# Reading mutations at a minibinder–kinase interface

Target, a bacterial serine/threonine protein kinase (possibly one domain of it): MTPPPLQPCPGCGGRFPDSDAPTHAYIGASPGCWAVYCEVLGREYGQQRNPRWHRHTVDAYAASHPGVESRRSIQSVAGHLIALHLLIDRGLEPSFVIKAIGAAVRSAPAFHWLEPPSFAGAMNILDIAATTTTDQHERAVYAWAESVWRVWQPHHATVRAWAEALQK

Starting design, an 88-residue minibinder: MKLKKNENRKEFIDEEDAEIALEVLKAMTPDKEFYEDVKKKFLKFIKKYIKVPTSEITYEELDEAAEEMAKGNYYPQDEIFDVLNWLV

Predicted structure:
């Protein structure tokens, strides 16, 4: 009868019904948040046939759910932040960004943990899920990715340096 | 104890969804050589799990498969995981 109370996601801070459902082992999302993200992914994979903004969706989500410090989360966060820098600051096409991320993984640079910012000032997956047209979805994803990158501003110089090192 | 997958998915891996998943993985690999390696590992995953109920495929098993695909393929493991999780 009464719906479960909304709880903040430990990553993005979005509010979702409390749930005992499983969530990702190292992407630091609540089960409710993760379930909505999986629905958005299904829309993008199936209905929208892997749209060009799919890169932004993936990077925005992972960068707003850094989880707890670990070797795996350090690598994940660094890779996705480099991708956001390349997409947003450098305006690079997703196909080139994908190649650059592959190079980052192979070179295994000494990435380190970046203290996550508050995501209270950023959009989250609920803003994407709420869209009803492809044009709305695309615009929302770009705005979301920008908002996530913006709250990471204290670390932009570090991420830029990492990205520049990969160009050698 | 392994974390179990959400049970609101199809009972078994759908072959049409597997084709979509492979197309998504292809889009992650602009280099044809790297795509062929990822494709080989993905088809091995499908062969192993096509007759396994999706409710029995754990997040640990998906992460292991994503790690295998990511090694030497220049991709973040987590986005390959996202594709596999959607599929199952």
């Amino acid at each position: 009868m009464t719906p479960p109370p909304l709880q903040p996601c430990p990553g993005c801070g979005g509010r979702f019904p409390d749930s005992d459902a499983p969530t990702h082992a190292y992407i630091g999302a609540s089960p409710g948040c993760w379930a909505v993200y999986c629905e958005v992914l299904g829309r993008e994979y199936g209905q929208q046939r892997n749209p060009r903004w799919h890169r932004h969706t993936v990077d925005a989500y992972a960068a707003s759910h850094p989880g707890v410090e670990s070797r795996r989360s350090i690598q994940s966060v660094a890779g996705h932040l480099i991708a956001l820098h390349l997409l947003i600051d450098r305006g690079l096409e997703p196909s080139f960004v994908i190649k650059a991320i592959g190079a980052a993984v192979r070179s295994a640079p000494a990435f380190h943990w970046l203290e996550p910012p508050s995501f209270a000032g950023a959009m989250n997956i609920l803003d994407i899920a709420a869209t009803t047209t492809t044009d709305q979805h695309e615009r929302a994803v770009y705005a979301w990715a920008e908002s996530v990158w913006r709250v990471w501003q204290p670390h932009h110089a570090t991420v830029r340096a990492w990205a520049e090192a990969l160009q050698k | 104890m392994k974390l179990k997958k959400n049970e609101n998915r199809k009972e078994f891996i759908d072959e049409e969804d597997a084709e979509i998943a492979l197309e998504v993985l292809k889009a992650m690999t602009p280099d044809k050589e790297f795509y062929e390696d990822v494709k080989k590992k993905f088809l091995k995953f499908i062969k192993k799990y096509i007759k396994v109920p999706t409710s029995e495929i754990t997040y640990e098993e998906l992460d292991e498969a994503a790690e295998e695909m990511a090694k030497g393929n220049y991709y973040p493991q987590d986005e390959i995981f996202d594709v596999l999780n959607w599929l199952v």

The site is largely helical, and the binder's fourth helix supplies most contacts. These reach target aromatics (Tyr26, Trp34, Tyr45), aliphatic residues (Leu41, Val58, Ile101) and polar ones (Arg55, His80). Binder helix 1 lies against target Tyr45 and Asn50, while helix 3 reaches target Thr23 and Trp34.

All structures and outcomes here are model predictions, untested by experiment.

## 1. p.Tyr59Arg

With p.Tyr59Arg applied, predicted binding is greatly reduced. Binder Tyr59, in helix 3, rests against target Thr23 and hydrogen-bonds to Trp34. With arginine, no reliable pose emerges, suggesting that a flexible, charged chain substitutes poorly for the ring. The starting sequence remains the working design.

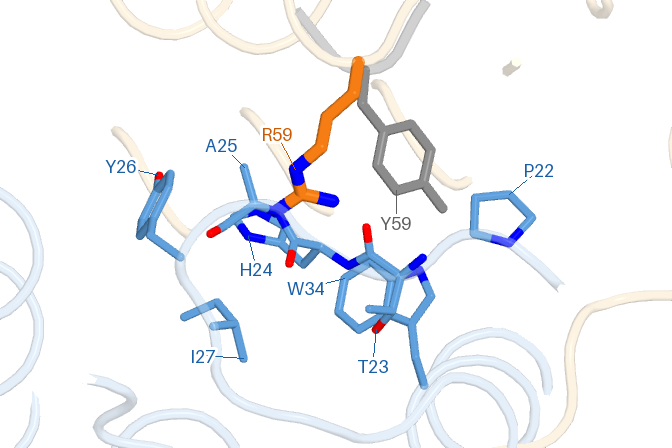
p.Tyr59Arg laid onto the earlier pose, with the old side chain gray, the new one orange, and target residues, including Thr23 and Trp34, blue. Each close-up shows one of several predicted models, with close polar atoms joined by dashes; the text counts only contacts that most of the models share.

## 2. p.Tyr74Gln

Let's talk about p.Tyr74Gln. It leaves predicted binding about the same and is not kept. Binder Tyr74, in helix 4, contacts target Gly102 and Arg106, with a backbone-to-backbone hydrogen bond to Gly102. Glutamine only grazes target Arg72, Gln75 and Val105. Binder Tyr75 may compensate, gaining a hydrogen bond to target Arg55 and packing against Ile101 and Val105.

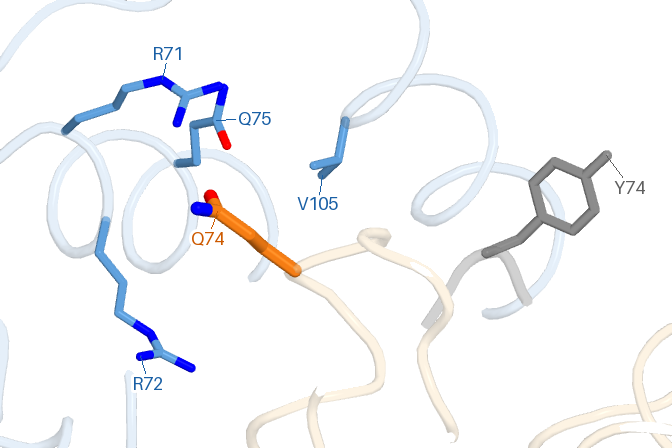
p.Tyr74Gln near target Arg72, Gln75 and Val105, with the old binder laid onto the new pose.

## 3. p.Ala27Ser

The mutation p.Ala27Ser is predicted to make the binder tighter than the working design. Binder Ala27, in helix 1, scarcely reaches target Asn50 and Ile98. Serine adds a small hydroxyl and hydrogen-bonds to Asn50, a plausible source of the gain.

The pose also shifts, which may contribute. Binder Asp31 gains a salt bridge to target Arg106, binder Pro30 trades target Lys99 for Gly102, binder Tyr74 trades target Arg106 for Arg71, and binder Trp86 leaves target Gly42. Ser27 joins the working design.

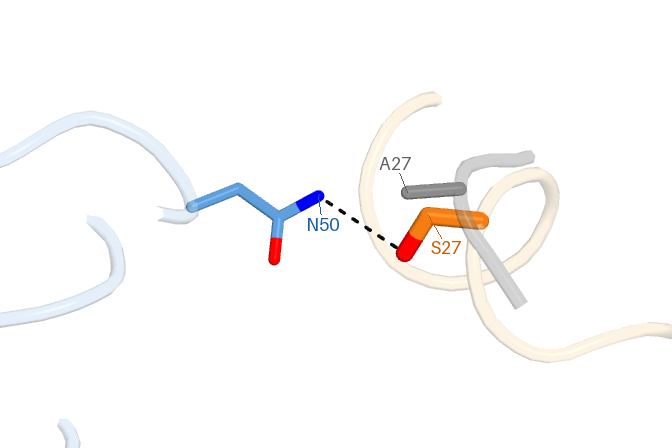
p.Ala27Ser beside target Asn50.

## 4. p.Tyr59Gln

For p.Tyr59Gln, the computed effect on binding is strongly unfavorable. The binder's tyrosine lies against target Pro22 and Thr23 and hydrogen-bonds to Trp34. Glutamine holds no lasting contact, and the binder sits differently. Hydrogen-bonding capacity alone seems insufficient, and tyrosine stays.

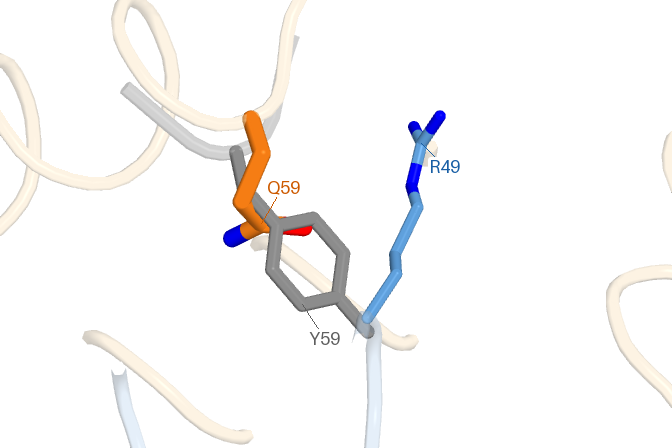
p.Tyr59Gln with target Arg49, the old binder overlaid on the new pose.

## 5. p.Tyr75Lys

With p.Tyr75Lys applied, binding is expected to fall sharply. Binder Tyr75, in helix 4, hydrogen-bonds to target Arg55 and nestles among Gly79, His80, Ile101 and Val105. The lysine variant cannot be placed confidently and is dropped. Losing the ring and bringing positive charge toward an arginine could both be costly.

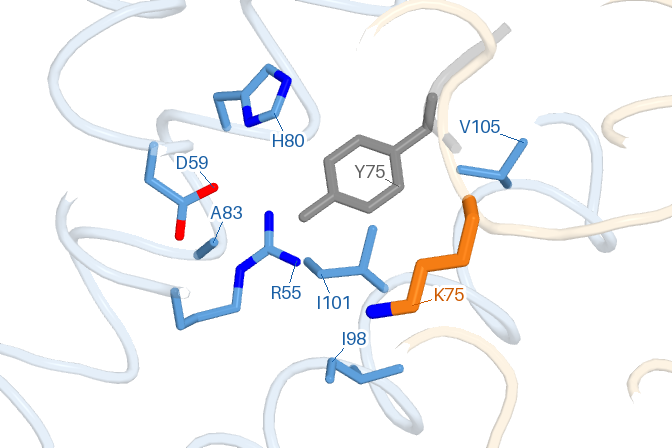
p.Tyr75Lys on the earlier pose, among target Arg55, His80, Ile101 and Val105.

## 6. p.Glu79Val

Let's turn to p.Glu79Val. It badly hurts predicted binding. Binder Glu79, in helix 4, forms a salt bridge with target Arg55 and touches Val58. Valine could offer nonpolar contact but cannot pair with the charge, which may explain why no dependable pose appears. Glutamate is retained.

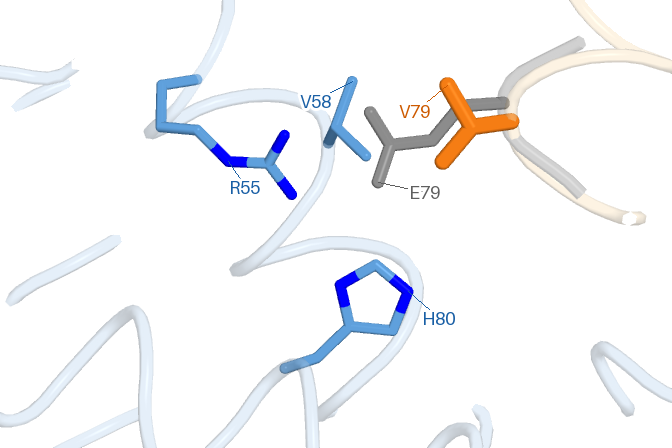
p.Glu79Val on the earlier pose, with target Arg55, Val58 and His80.

## 7. p.Asp78Met

The mutation p.Asp78Met makes the modelled binding much looser. Binder Asp78, in helix 4, contacts target Tyr26 and Ile27, with a backbone hydrogen bond to Tyr26 and another hydrogen bond to His80. Methionine touches target Ile27 and Ala62 but makes neither bond. Hydrophobic contact apparently cannot replace this polar anchoring, and aspartate stays.

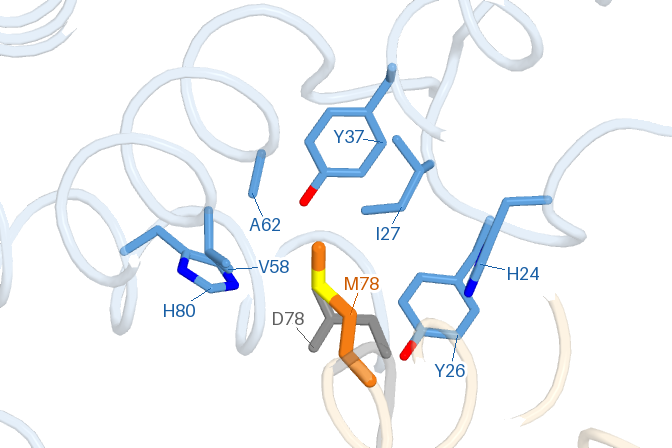
p.Asp78Met among target Tyr26, Ile27, Ala62 and His80.

## 8. p.Tyr59Ser

For p.Tyr59Ser, the predicted effect on binding is unfavorable. Binder position 59 loses target Pro22, Thr23 and Trp34, and in a different pose serine merely brushes target Lys99, Gly102, Ala103 and Arg106. It preserves a hydroxyl but probably lacks the necessary reach and surface. The working design is unchanged.

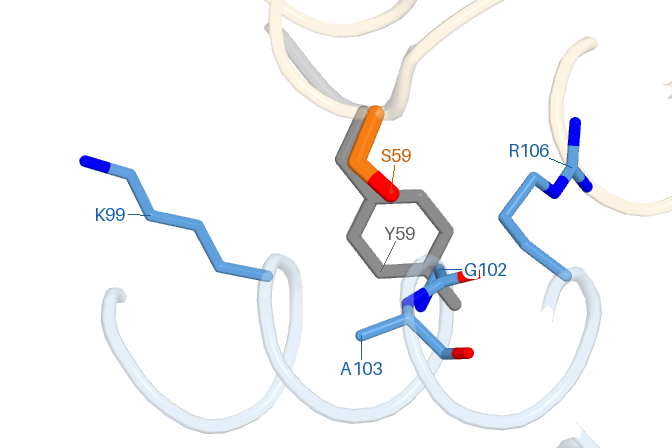
p.Tyr59Ser near target Lys99, Gly102 and Arg106, the old binder overlaid on the new pose.

## 9. p.Lys5Trp

With p.Lys5Trp applied, computed binding is greatly reduced. Binder Lys5 sits in a loop without persistent target contact, yet the tryptophan variant has no trustworthy pose. The contacts do not explain this result. Lysine stays.

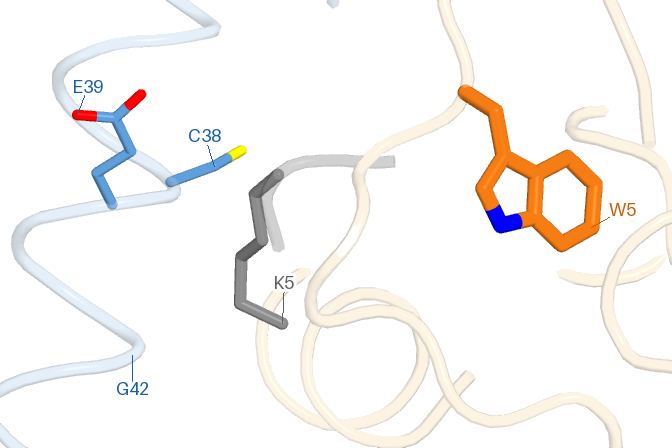
p.Lys5Trp on the earlier pose, with target Cys38, Glu39 and Gly42.

## 10. p.Asn85Ser

Let's consider p.Asn85Ser. It severely weakens predicted binding and is discarded. Binder Asn85, in helix 4, only skims target Trp34 and Cys38, but shortening it to serine leaves the binder's placement uncertain. Such light contacts do not account for so large a loss.

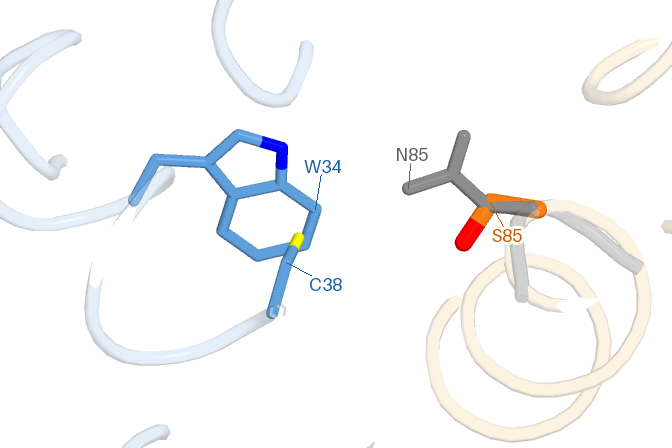
p.Asn85Ser on the earlier pose, beside target Trp34 and Cys38.

## 11. p.Glu79Thr

The mutation p.Glu79Thr is expected to give a much looser binder. Glutamate reaches target Arg55 and Val58, whereas threonine, like valine, yields no reliable pose. Both replacements are short, branched and neutral, so length and negative charge probably matter more than simple polarity. Binder Glu79 remains.

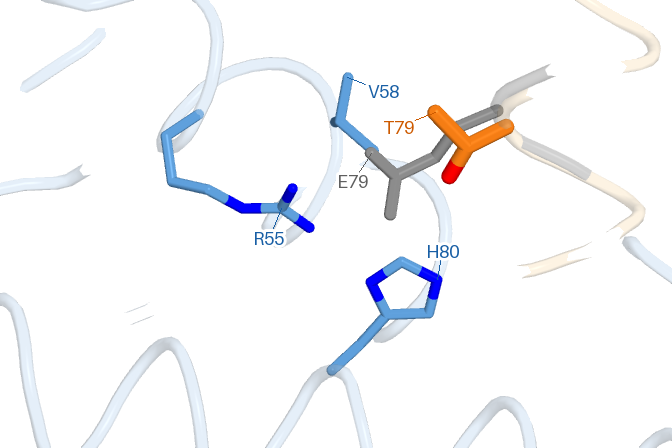
p.Glu79Thr on the earlier pose, with target Arg55, Val58 and His80.

## 12. p.Phe81Thr

For p.Phe81Thr, the modelled effect on binding is strongly unfavorable. Binder Phe81, in helix 4, presses against the rings of target His24 and Trp34. Threonine offers much less packing surface, a likely reason that no convincing pose is found. Phenylalanine is kept.

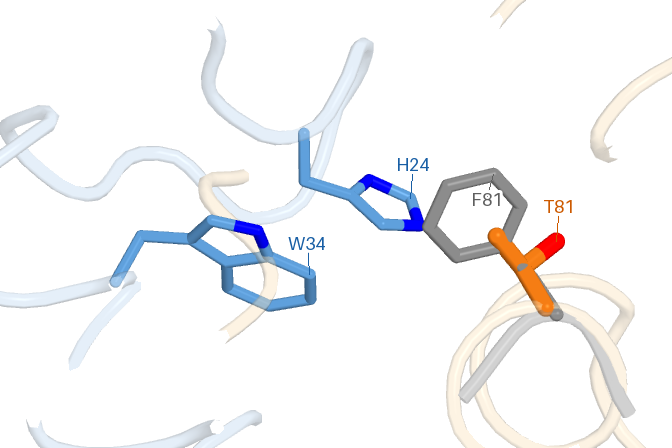
p.Phe81Thr on the earlier pose, beside target His24 and Trp34.

## 13. p.Asp82Asn

With p.Asp82Asn applied, predicted binding is enhanced. Binder Asp82, in helix 4, lies against target Leu41. Asparagine preserves that contact and adds a hydrogen bond to target Tyr37. A neutral amide of similar size is probably also easier to bury beside leucine than a carboxylate.

Elsewhere, binder Phe34 gains packing with target Arg106, and binder Tyr59 with target Trp34. Binder Tyr74 exchanges target Arg71 and Arg72 for Val105, which binder Asn73 releases. The working design now carries Ser27 and Asn82.

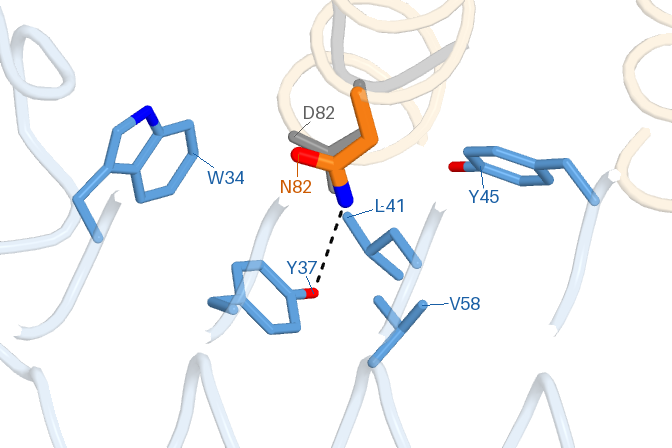
p.Asp82Asn among target Trp34, Tyr37, Leu41 and Tyr45.

## 14. p.Tyr59Arg

Let's revisit p.Tyr59Arg, now in this working design. It hurts predicted binding. Arginine hydrogen-bonds to the backbone of target Thr23 but gives up tyrosine's packing against Pro22, Thr23 and Trp34, along with the Trp34 hydrogen bond. The cost seems to spread, as binder Phe34 leaves target Arg106 and binder Asn82 loses its bond to target Tyr37. Tyrosine stays.

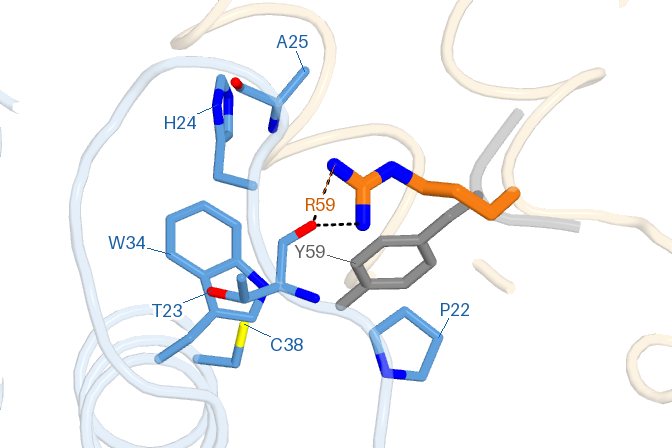
p.Tyr59Arg beside target Pro22, Thr23 and Trp34.

## 15. p.Asn85Trp

The mutation p.Asn85Trp is predicted to make the binder far looser. Where asparagine lightly touches target Trp34 and Cys38, tryptophan packs against both and Pro22. Binder Gln77 gains a hydrogen bond to target Arg72, and binder Trp86 meets target Gly42.

However, binder Tyr59 switches its hydrogen bond from target Trp34 to the Ala25 backbone, and binder Tyr74 leaves target Val105. The bulky ring may disturb better interactions than it creates, and it is not adopted.

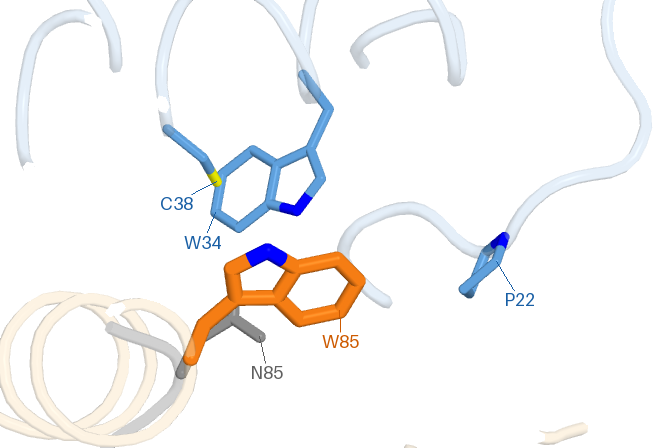
p.Asn85Trp with target Pro22, Trp34 and Cys38.

## 16. p.Tyr74Trp

For p.Tyr74Trp, the computed effect on binding is roughly null. Binder Tyr74 contacts target Val105. Tryptophan keeps that contact, hydrogen-bonds to the Val105 backbone, and reaches target Gln75, Gly79, Ile101, Ala108 and Phe111. Binder Phe34 loses target Arg106, perhaps offsetting these gains. The working design stands.

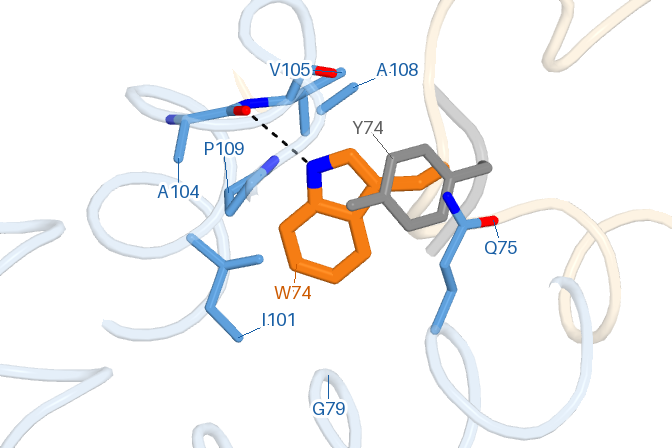
p.Tyr74Trp among target Gln75, Ile101, Val105 and Ala108.

## 17. p.Tyr59Lys

With p.Tyr59Lys applied, expected binding is greatly reduced. Lysine still touches target Pro22 and hydrogen-bonds to the Thr23 backbone, but loses tyrosine's packing against Thr23 and Trp34 and its bond to Trp34. Binder Tyr75 gains contacts with target Arg55 and His80, while binder Tyr74 leaves target Val105. As with arginine, a backbone bond seems a poor exchange for the ring, and the mutation is dropped.

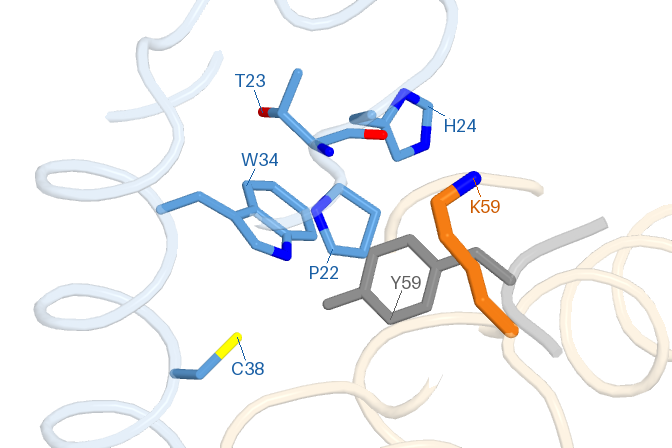
p.Tyr59Lys beside target Pro22, Thr23 and Trp34.

## The resulting design

The best design overall is p.Ala27Ser/p.Asp82Asn. It is predicted to bind far better than the starting design, with a confidently modelled interface.

Final sequence: MKLKKNENRKEFIDEEDAEIALEVLKSMTPDKEFYEDVKKKFLKFIKKYIKVPTSEITYEELDEAAEEMAKGNYYPQDEIFNVLNWLV

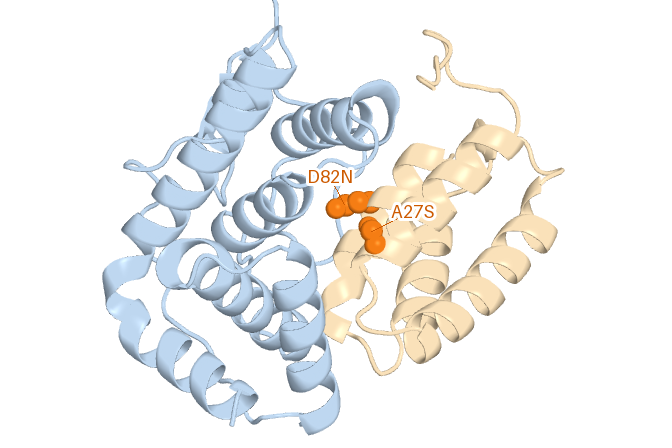
The final complex, with the target pale blue, the binder pale orange, and the side chains of binder Ser27 and Asn82 as orange spheres.

## What this target wants

The predictions favor an interface centred on binder helix 4. Its polar anchors are Asp78 for target Tyr26 and His80, a long, acidic Glu79 for target Arg55, and a neutral Asn82 for target Tyr37. Aromatic rings are preferred at binder Tyr75 and Phe81. Outside this helix, the models favor binder Tyr59, which combines packing and hydrogen bonding at target Trp34, and the small hydroxyl of binder Ser27 facing target Asn50.

In the binder, the predictions argue against basic or smaller polar residues at 59, lysine at 75, methionine at 78, and short branched chains at 79 or 81. Position 74 tolerates glutamine and tryptophan without clear gain. Sparse contact does not make a position safe to change, as binder Lys5 and Asn85 show, and added bulk is best judged by what it displaces as well as what it touches.